# Antibody swaps against an Acinetobacter TusA family protein

The target is a sulfurtransferase TusA family protein from Acinetobacter. The site lies mostly on beta strands, where hydrophobic side chains mix with polar and charged ones.

Target sequence: MENMDLGRINLQGLRCPIPILRIKRMLKNNSDLKNLEVITDHLDVVKDIYLFCQKNEYGCVDQRINDTEFLIVIKI

Starting antibody Fv: VH: QVQLVQSGAEVKKPGASVKVSCKAFGYTFEKDRWHWVRQAPGQGLEWVGWIDTGSGETNYAQKFQGRVTMTRDTSISTAYMELSRLRSDDTAVYYCARISVTSGLSVIWGQGTMVTVSS VL: DIQMTQSPSSVSASVGDRVTIACRASESIGDFFNWYQQRPGKAPQLLIYAASILASGVPSRFSGSGSGTDFTLTINSLQPEDFATYYCQQNKDDSWTFGGGTKLEIK

Predicted complex (target, then binder):
């Protein structure tokens, strides 16, 4: 059974401000999500996601998968 | 689909070294962090460290600093953990593990390698 | 170093029971926290990540809660396959620390 509360978006190759706009759109279009997994390949995007989470009082954890890939879990 | 296959069991004397291998199948190897975790008989899990197989960067738990060396050979998709100056309390099953994000976060484990250190 | 204190060390329970296992971090780790299940003779398997998200294929009778320093794994309606050892783990700052484990035994 798929977790209907968990969304996932791959934002590799994208730079600010595009990643945050895509995240905002996804959350707006999927108001039932409790968690959103984001994959990105740039540290500046990770930093922007943390600021976004702080502003919205979302939980935010990241995991470096390797030197160039990050998984971020936004907890809504 | 991804499998991690580890080298066979080892029996060593105190003071010796052991080198355990972990080979990946069904996966591109050279850009991933591979963790090593050990478990003494009847005991809990203990993190040894990781190697990033792309860069070769390592991060070792403080307990193992100075005795552990992790390396890799990207041409054969294999990571290695070497533990030197073995003691009897290094007797454990040694696991390799890698993080996968294909369907959310998951962890893929090798089958484990028993290392026995005895006089 | 971040220490993970897990309690209880063992639990005896019956099929159908509800079981709760606790884990405490020595400092705040936010949601950098996972649960693992290990059956005898097998490698550990990821059960829950980011404190509360079920790993793929994990039955909904498992749930995780908590954030910061205090975390809980709950198993509703125990099944025979749930009798195993459970480990908590922090993964903050690119390192791992495991709790001491909780062995769940059939009563």

All structures and binding outcomes here are computed predictions, not measurements. Antibody residues are marked HC (heavy chain) or LC (light chain) and numbered sequentially along each chain. The parent is the best design so far.

## 1. LC S52Y

LC S52, in CDR-L2, hydrogen-bonds to target K75. Does predicted binding drop with tyrosine here?

Prediction: Yes, sharply. No reliable pose emerges, so the cause is uncertain, though the ring may be too bulky.

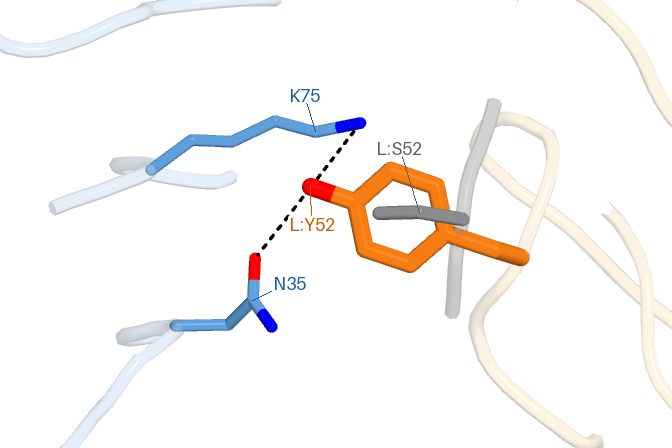
LC S52Y near target N35 and K75, with the old side chain gray, the new one orange and target residues blue. Throughout, dashed lines are the polar contacts of just the one model drawn; the description keeps to bonds found in a majority of the models.

## 2. LC A50W

LC A50, in CDR-L2, rests against target V73 and makes a backbone hydrogen bond with target K75. Is the tryptophan variant expected to bind more tightly or more loosely?

Prediction: Far more loosely. The complex cannot be placed with confidence; perhaps tryptophan overfills the space.

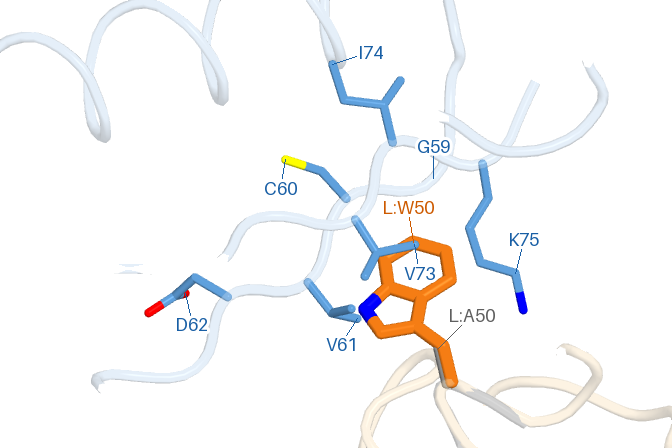
LC A50W, overlaid on the parent's pose, near target V61, V73 and K75.

## 3. HC D32Y

HC D32, in CDR-H1, grazes target I65 and N66. Does tyrosine make the modelled antibody stick better?

Prediction: Yes, and this becomes the parent. The ring lies against target I65, probably a better partner for it than a carboxylate. Meanwhile, HC T102 loses its backbone hydrogen bond with target R8, and LC Y49 its packing against target E37.

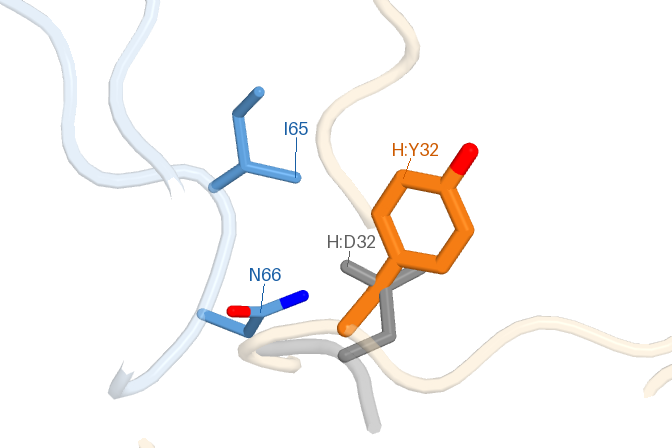
HC D32Y beside target I65 and N66.

## 4. LC S52D

LC S52 still hydrogen-bonds to target K75. Is aspartate predicted to hold the target more firmly?

Prediction: No, about as firmly, so the parent stays. Aspartate forms a salt bridge with target K75 while LC D31 loses its own, suggesting an even trade.

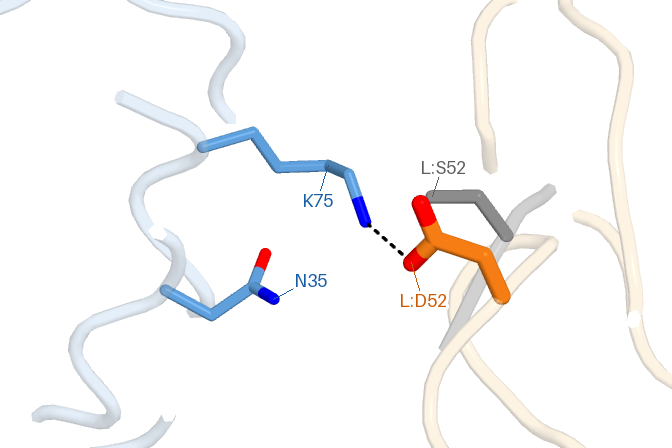
LC S52D near target N35 and K75.

## 5. HC R33W

HC R33, in CDR-H1, lies against target N66 and the like-charged R64, pairs backbones with target I65 and forms a salt bridge with target D67. Would tryptophan change computed binding?

Prediction: Yes, it becomes much weaker. The packing and backbone bond survive, so the missing salt bridge is the likely cost.

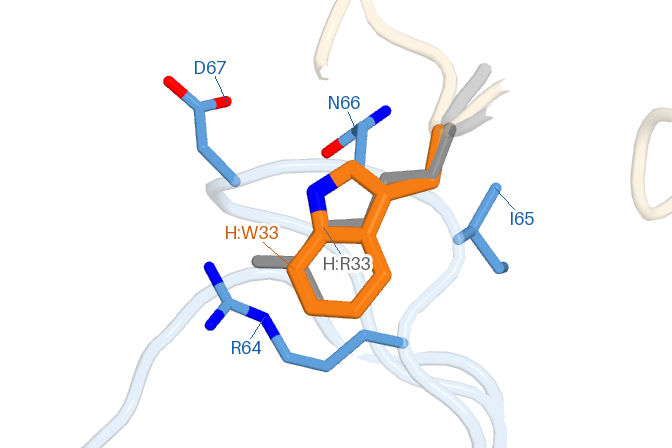
HC R33W with target R64, I65, N66 and D67.

## 6. HC V101W + LC N91S

HC V101, in CDR-H3, contacts target I65 and L71 and makes a backbone hydrogen bond with target R8. LC N91, in CDR-L3, hydrogen-bonds to target Q63. Does the pair of swaps help, hurt or do neither?

Prediction: It hurts badly. Tryptophan reaches target I39 and E69 but leaves L71, while the shorter serine loses the bond to target Q63. Either swap could be responsible.

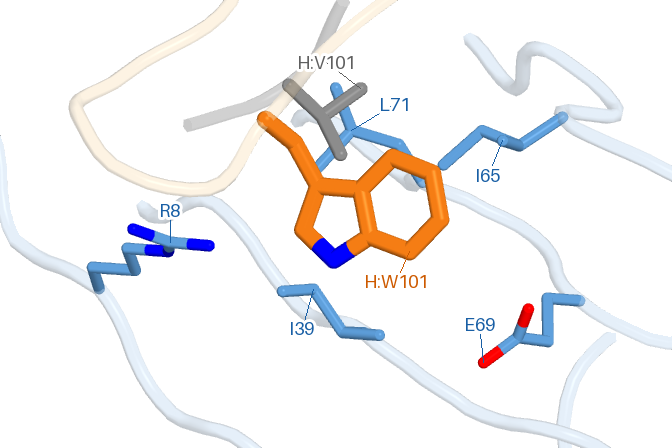
HC V101W among target R8, I39, I65, E69 and L71.

## 7. HC I99T

HC I99, in CDR-H3, leans on target Q63. Does modelled binding drop with threonine?

Prediction: Yes, steeply. The pose is uncertain, but a smaller, polar side chain may offer too little packing surface.

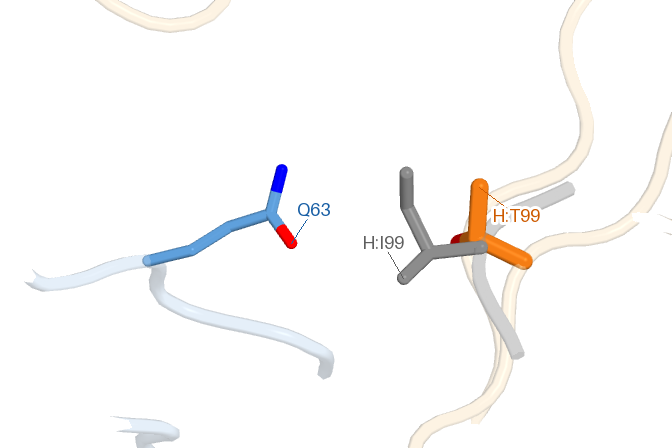
HC I99T beside target Q63.

## 8. HC S103G + LC A51I

HC S103, in CDR-H3, brushes target R8, and LC A51, in CDR-L2, brushes target K75. Is binding expected to tighten or loosen with these swaps?

Prediction: It loosens greatly, with no dependable pose. Glycine's flexibility or isoleucine's bulk might disturb a loop, but their effects cannot be separated.

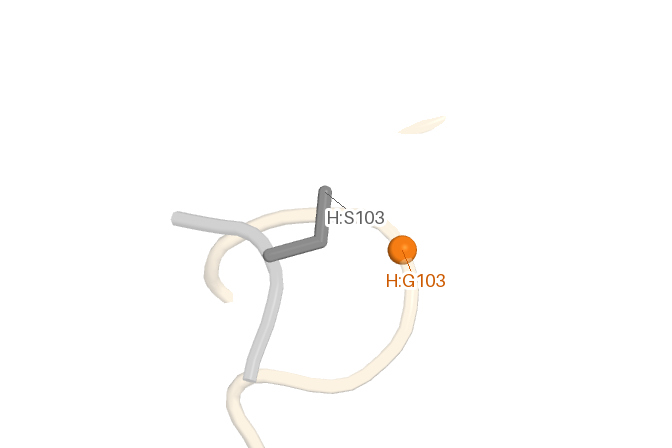
HC S103G overlaid on the parent's pose, with no target residue close enough to draw.

## 9. LC F32Y

LC F32, in CDR-L1, covers target V61 and D62. Is tyrosine predicted to stick better?

Prediction: No, binding stays roughly level, and the parent is kept. The ring packs as before and adds a hydrogen bond to target D62, which may only repay the cost of shedding water.

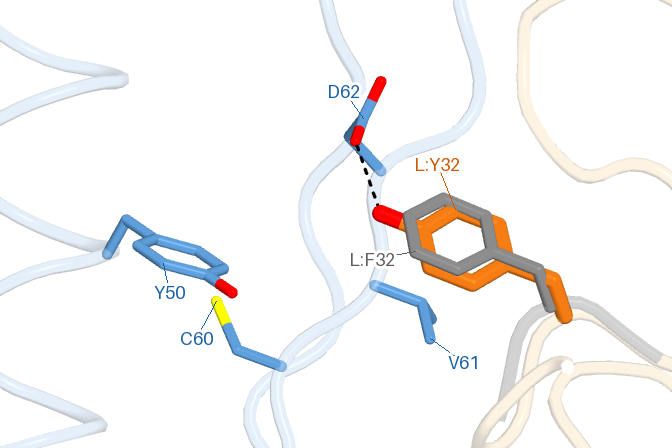
LC F32Y near target Y50, C60, V61 and D62.

## 10. HC S103R + LC G30S

HC S103 skims target R8, while LC G30, in CDR-L1, has no lasting target contact. Do these swaps leave the modelled target bound more firmly?

Prediction: Yes, and both carry forward. Arginine still only skims target R8, and serine grazes target C60 and V61. Elsewhere, LC Y49 settles against target E37 and LC I53 against target L6. The benefit may be indirect, and neither swap can claim it alone.

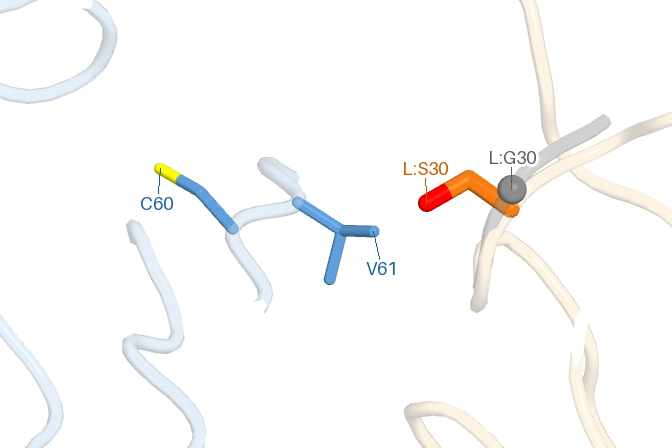
LC G30S beside target C60 and V61.

## 11. LC S95P

LC S95, in CDR-L3, makes no consistent target contact. Would proline alter predicted binding?

Prediction: Essentially no, so the parent stays. Proline also remains out of contact, which may explain the tolerance, although HC L105 now meets target Q63.

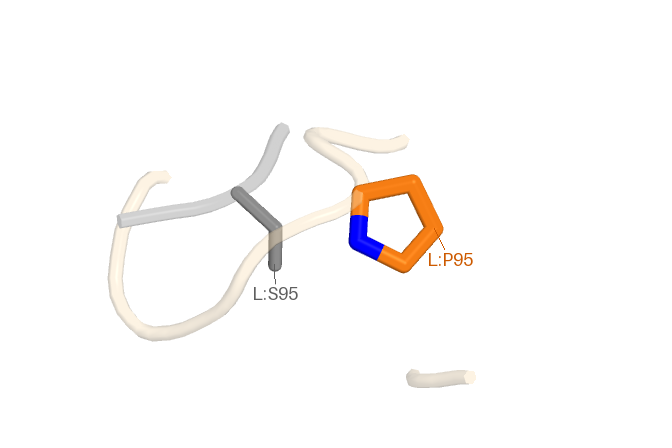
LC S95P, with no target residue close enough to draw.

## 12. LC S30W + LC I53Y

LC S30 grazes target C60 and V61, and LC I53, in CDR-L2, sits against target L6 and N35. Are two aromatic swaps helpful, harmful or neutral?

Prediction: Very harmful. Either ring might crowd the interface, but there is no trustworthy pose to show it.

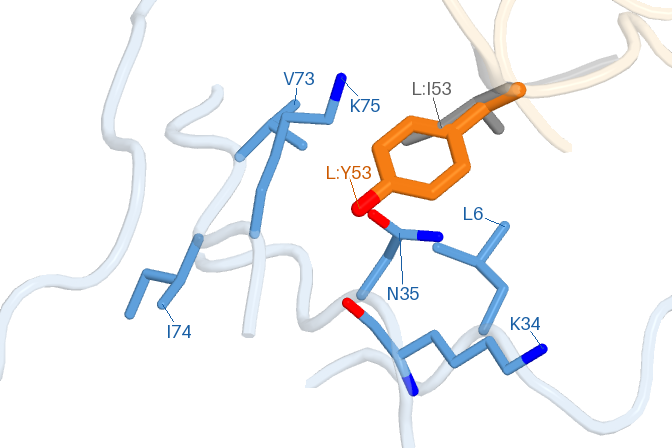
LC I53Y, overlaid on the parent's pose, near target L6, N35 and V73.

## 13. HC D52N

HC D52, in CDR-H2, touches target D67 and hydrogen-bonds to its backbone, despite their like charges. Does computed binding drop with asparagine?

Prediction: Yes, it drops. Asparagine hardly reaches target D67, and HC K31 and HC R33 lose their backbone hydrogen bonds with the target. Aspartate may help align this whole patch.

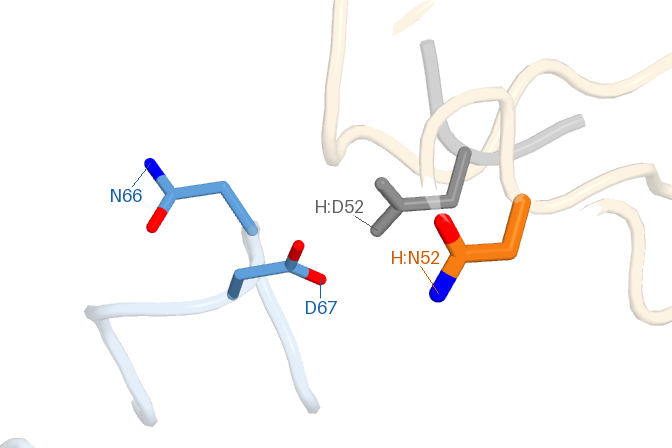
HC D52N beside target N66 and D67.

## 14. HC W34I

HC W34, in CDR-H1, has no persistent target contact. Is the isoleucine variant expected to bind more tightly or more loosely?

Prediction: More tightly, and it becomes the parent. Isoleucine also stays off the target, so contacts do not explain the gain.

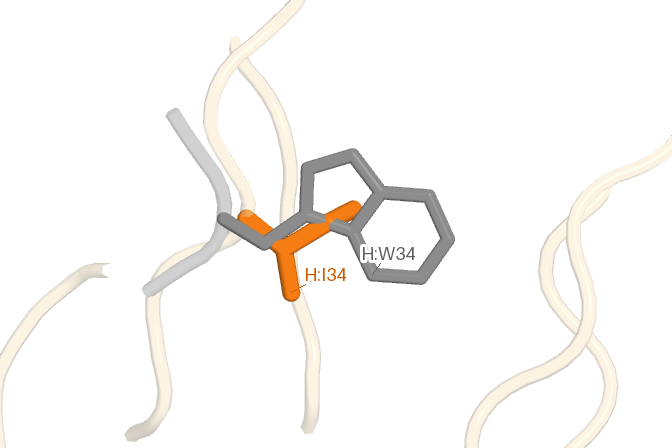
HC W34I, with no target residue close enough to draw.

## 15. LC D31M + LC Y49F

LC D31, in CDR-L1, forms a salt bridge with target K75, and framework residue LC Y49 hydrogen-bonds to target E37. Do these swaps make the modelled antibody stick better?

Prediction: No, far worse. Methionine meets target G59 and K75, phenylalanine meets target V73, and LC D94 gains a salt bridge with target R64. Losing the two original polar links probably outweighs this, though their shares are unknown.

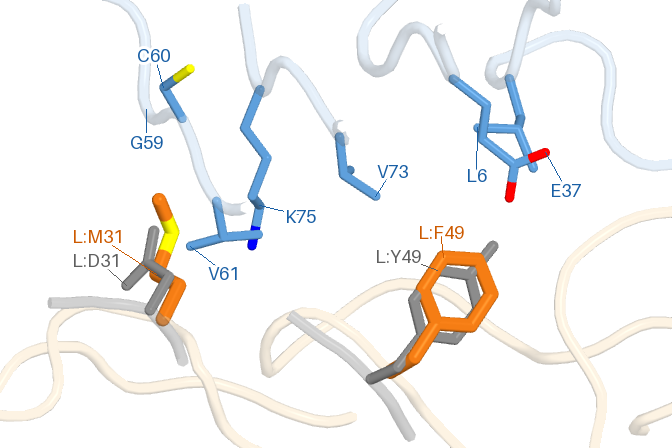
LC D31M + LC Y49F near target E37, G59, V73 and K75.

## 16. HC K31L

HC K31, in CDR-H1, makes a backbone hydrogen bond with target N66. Is leucine predicted to hold the target more firmly?

Prediction: No, much less firmly, and the pose becomes unreliable. A backbone bond does not explain this; lysine's charge may suit the acidic stretch of target nearby.

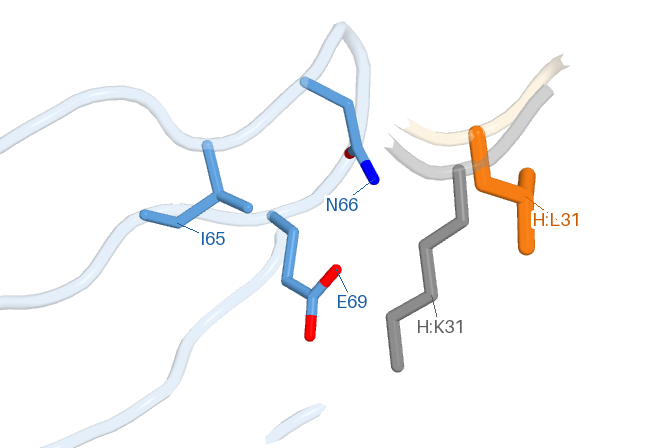
HC K31L near target I65, N66 and E69.

## 17. LC F32V

LC F32 spans target V61 and D62. Would valine change modelled binding?

Prediction: Yes, it weakens greatly. Valine reaches only target V61, and LC A50 loses its packing against target V73. Since tyrosine is tolerated, the position probably needs a ring's breadth.

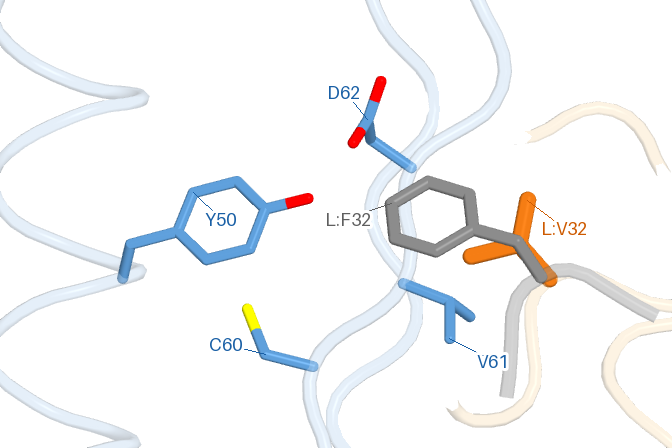
LC F32V near target Y50, C60, V61 and D62.

## What does this target want?

The best design comes from trial 14 and carries HC D32Y + HC W34I + HC S103R + LC G30S. It is predicted to bind far better than the start, with a confidently modelled interface.

Final sequence: VH: QVQLVQSGAEVKKPGASVKVSCKAFGYTFEKYRIHWVRQAPGQGLEWVGWIDTGSGETNYAQKFQGRVTMTRDTSISTAYMELSRLRSDDTAVYYCARISVTRGLSVIWGQGTMVTVSS VL: DIQMTQSPSSVSASVGDRVTIACRASESISDFFNWYQQRPGKAPQLLIYAASILASGVPSRFSGSGSGTDFTLTINSLQPEDFATYYCQQNKDDSWTFGGGTKLEIK

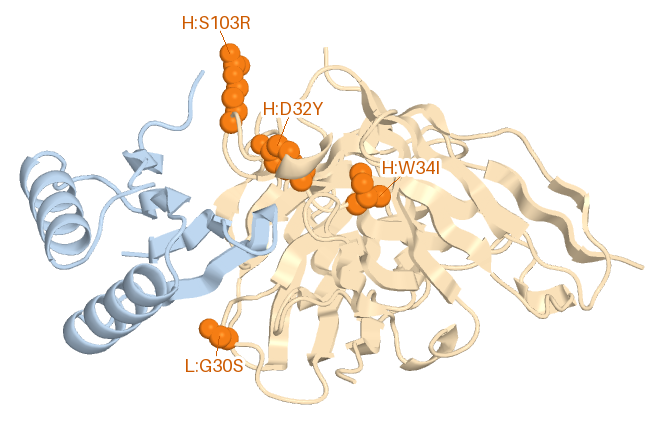
The final complex, with the target pale blue, the antibody pale orange and side chains that differ from the start as orange spheres.

Along target Q63 to D67, the predictions favor hydrophobic packing from HC Y32, HC I99 and HC V101, beside polar contacts from HC K31, HC R33, HC D52 and LC N91. They also favor isoleucine over tryptophan at HC 34, outside the interface.

On the light chain, they favor an aromatic ring at LC 32 over target V61 and D62, and small residues at LC 50 and LC 52 near target K75. They also support keeping the acidic LC D31 and the hydroxyl of LC Y49, tested only together, facing target K75 and E37 respectively.

The predictions argue against adding large rings to CDR-L2, shrinking LC F32 or HC I99, and trading polar links for hydrophobic bulk. Nearby like charges are not reason enough for a swap: the neutral replacements tried at HC R33 and HC D52 both weaken predicted binding.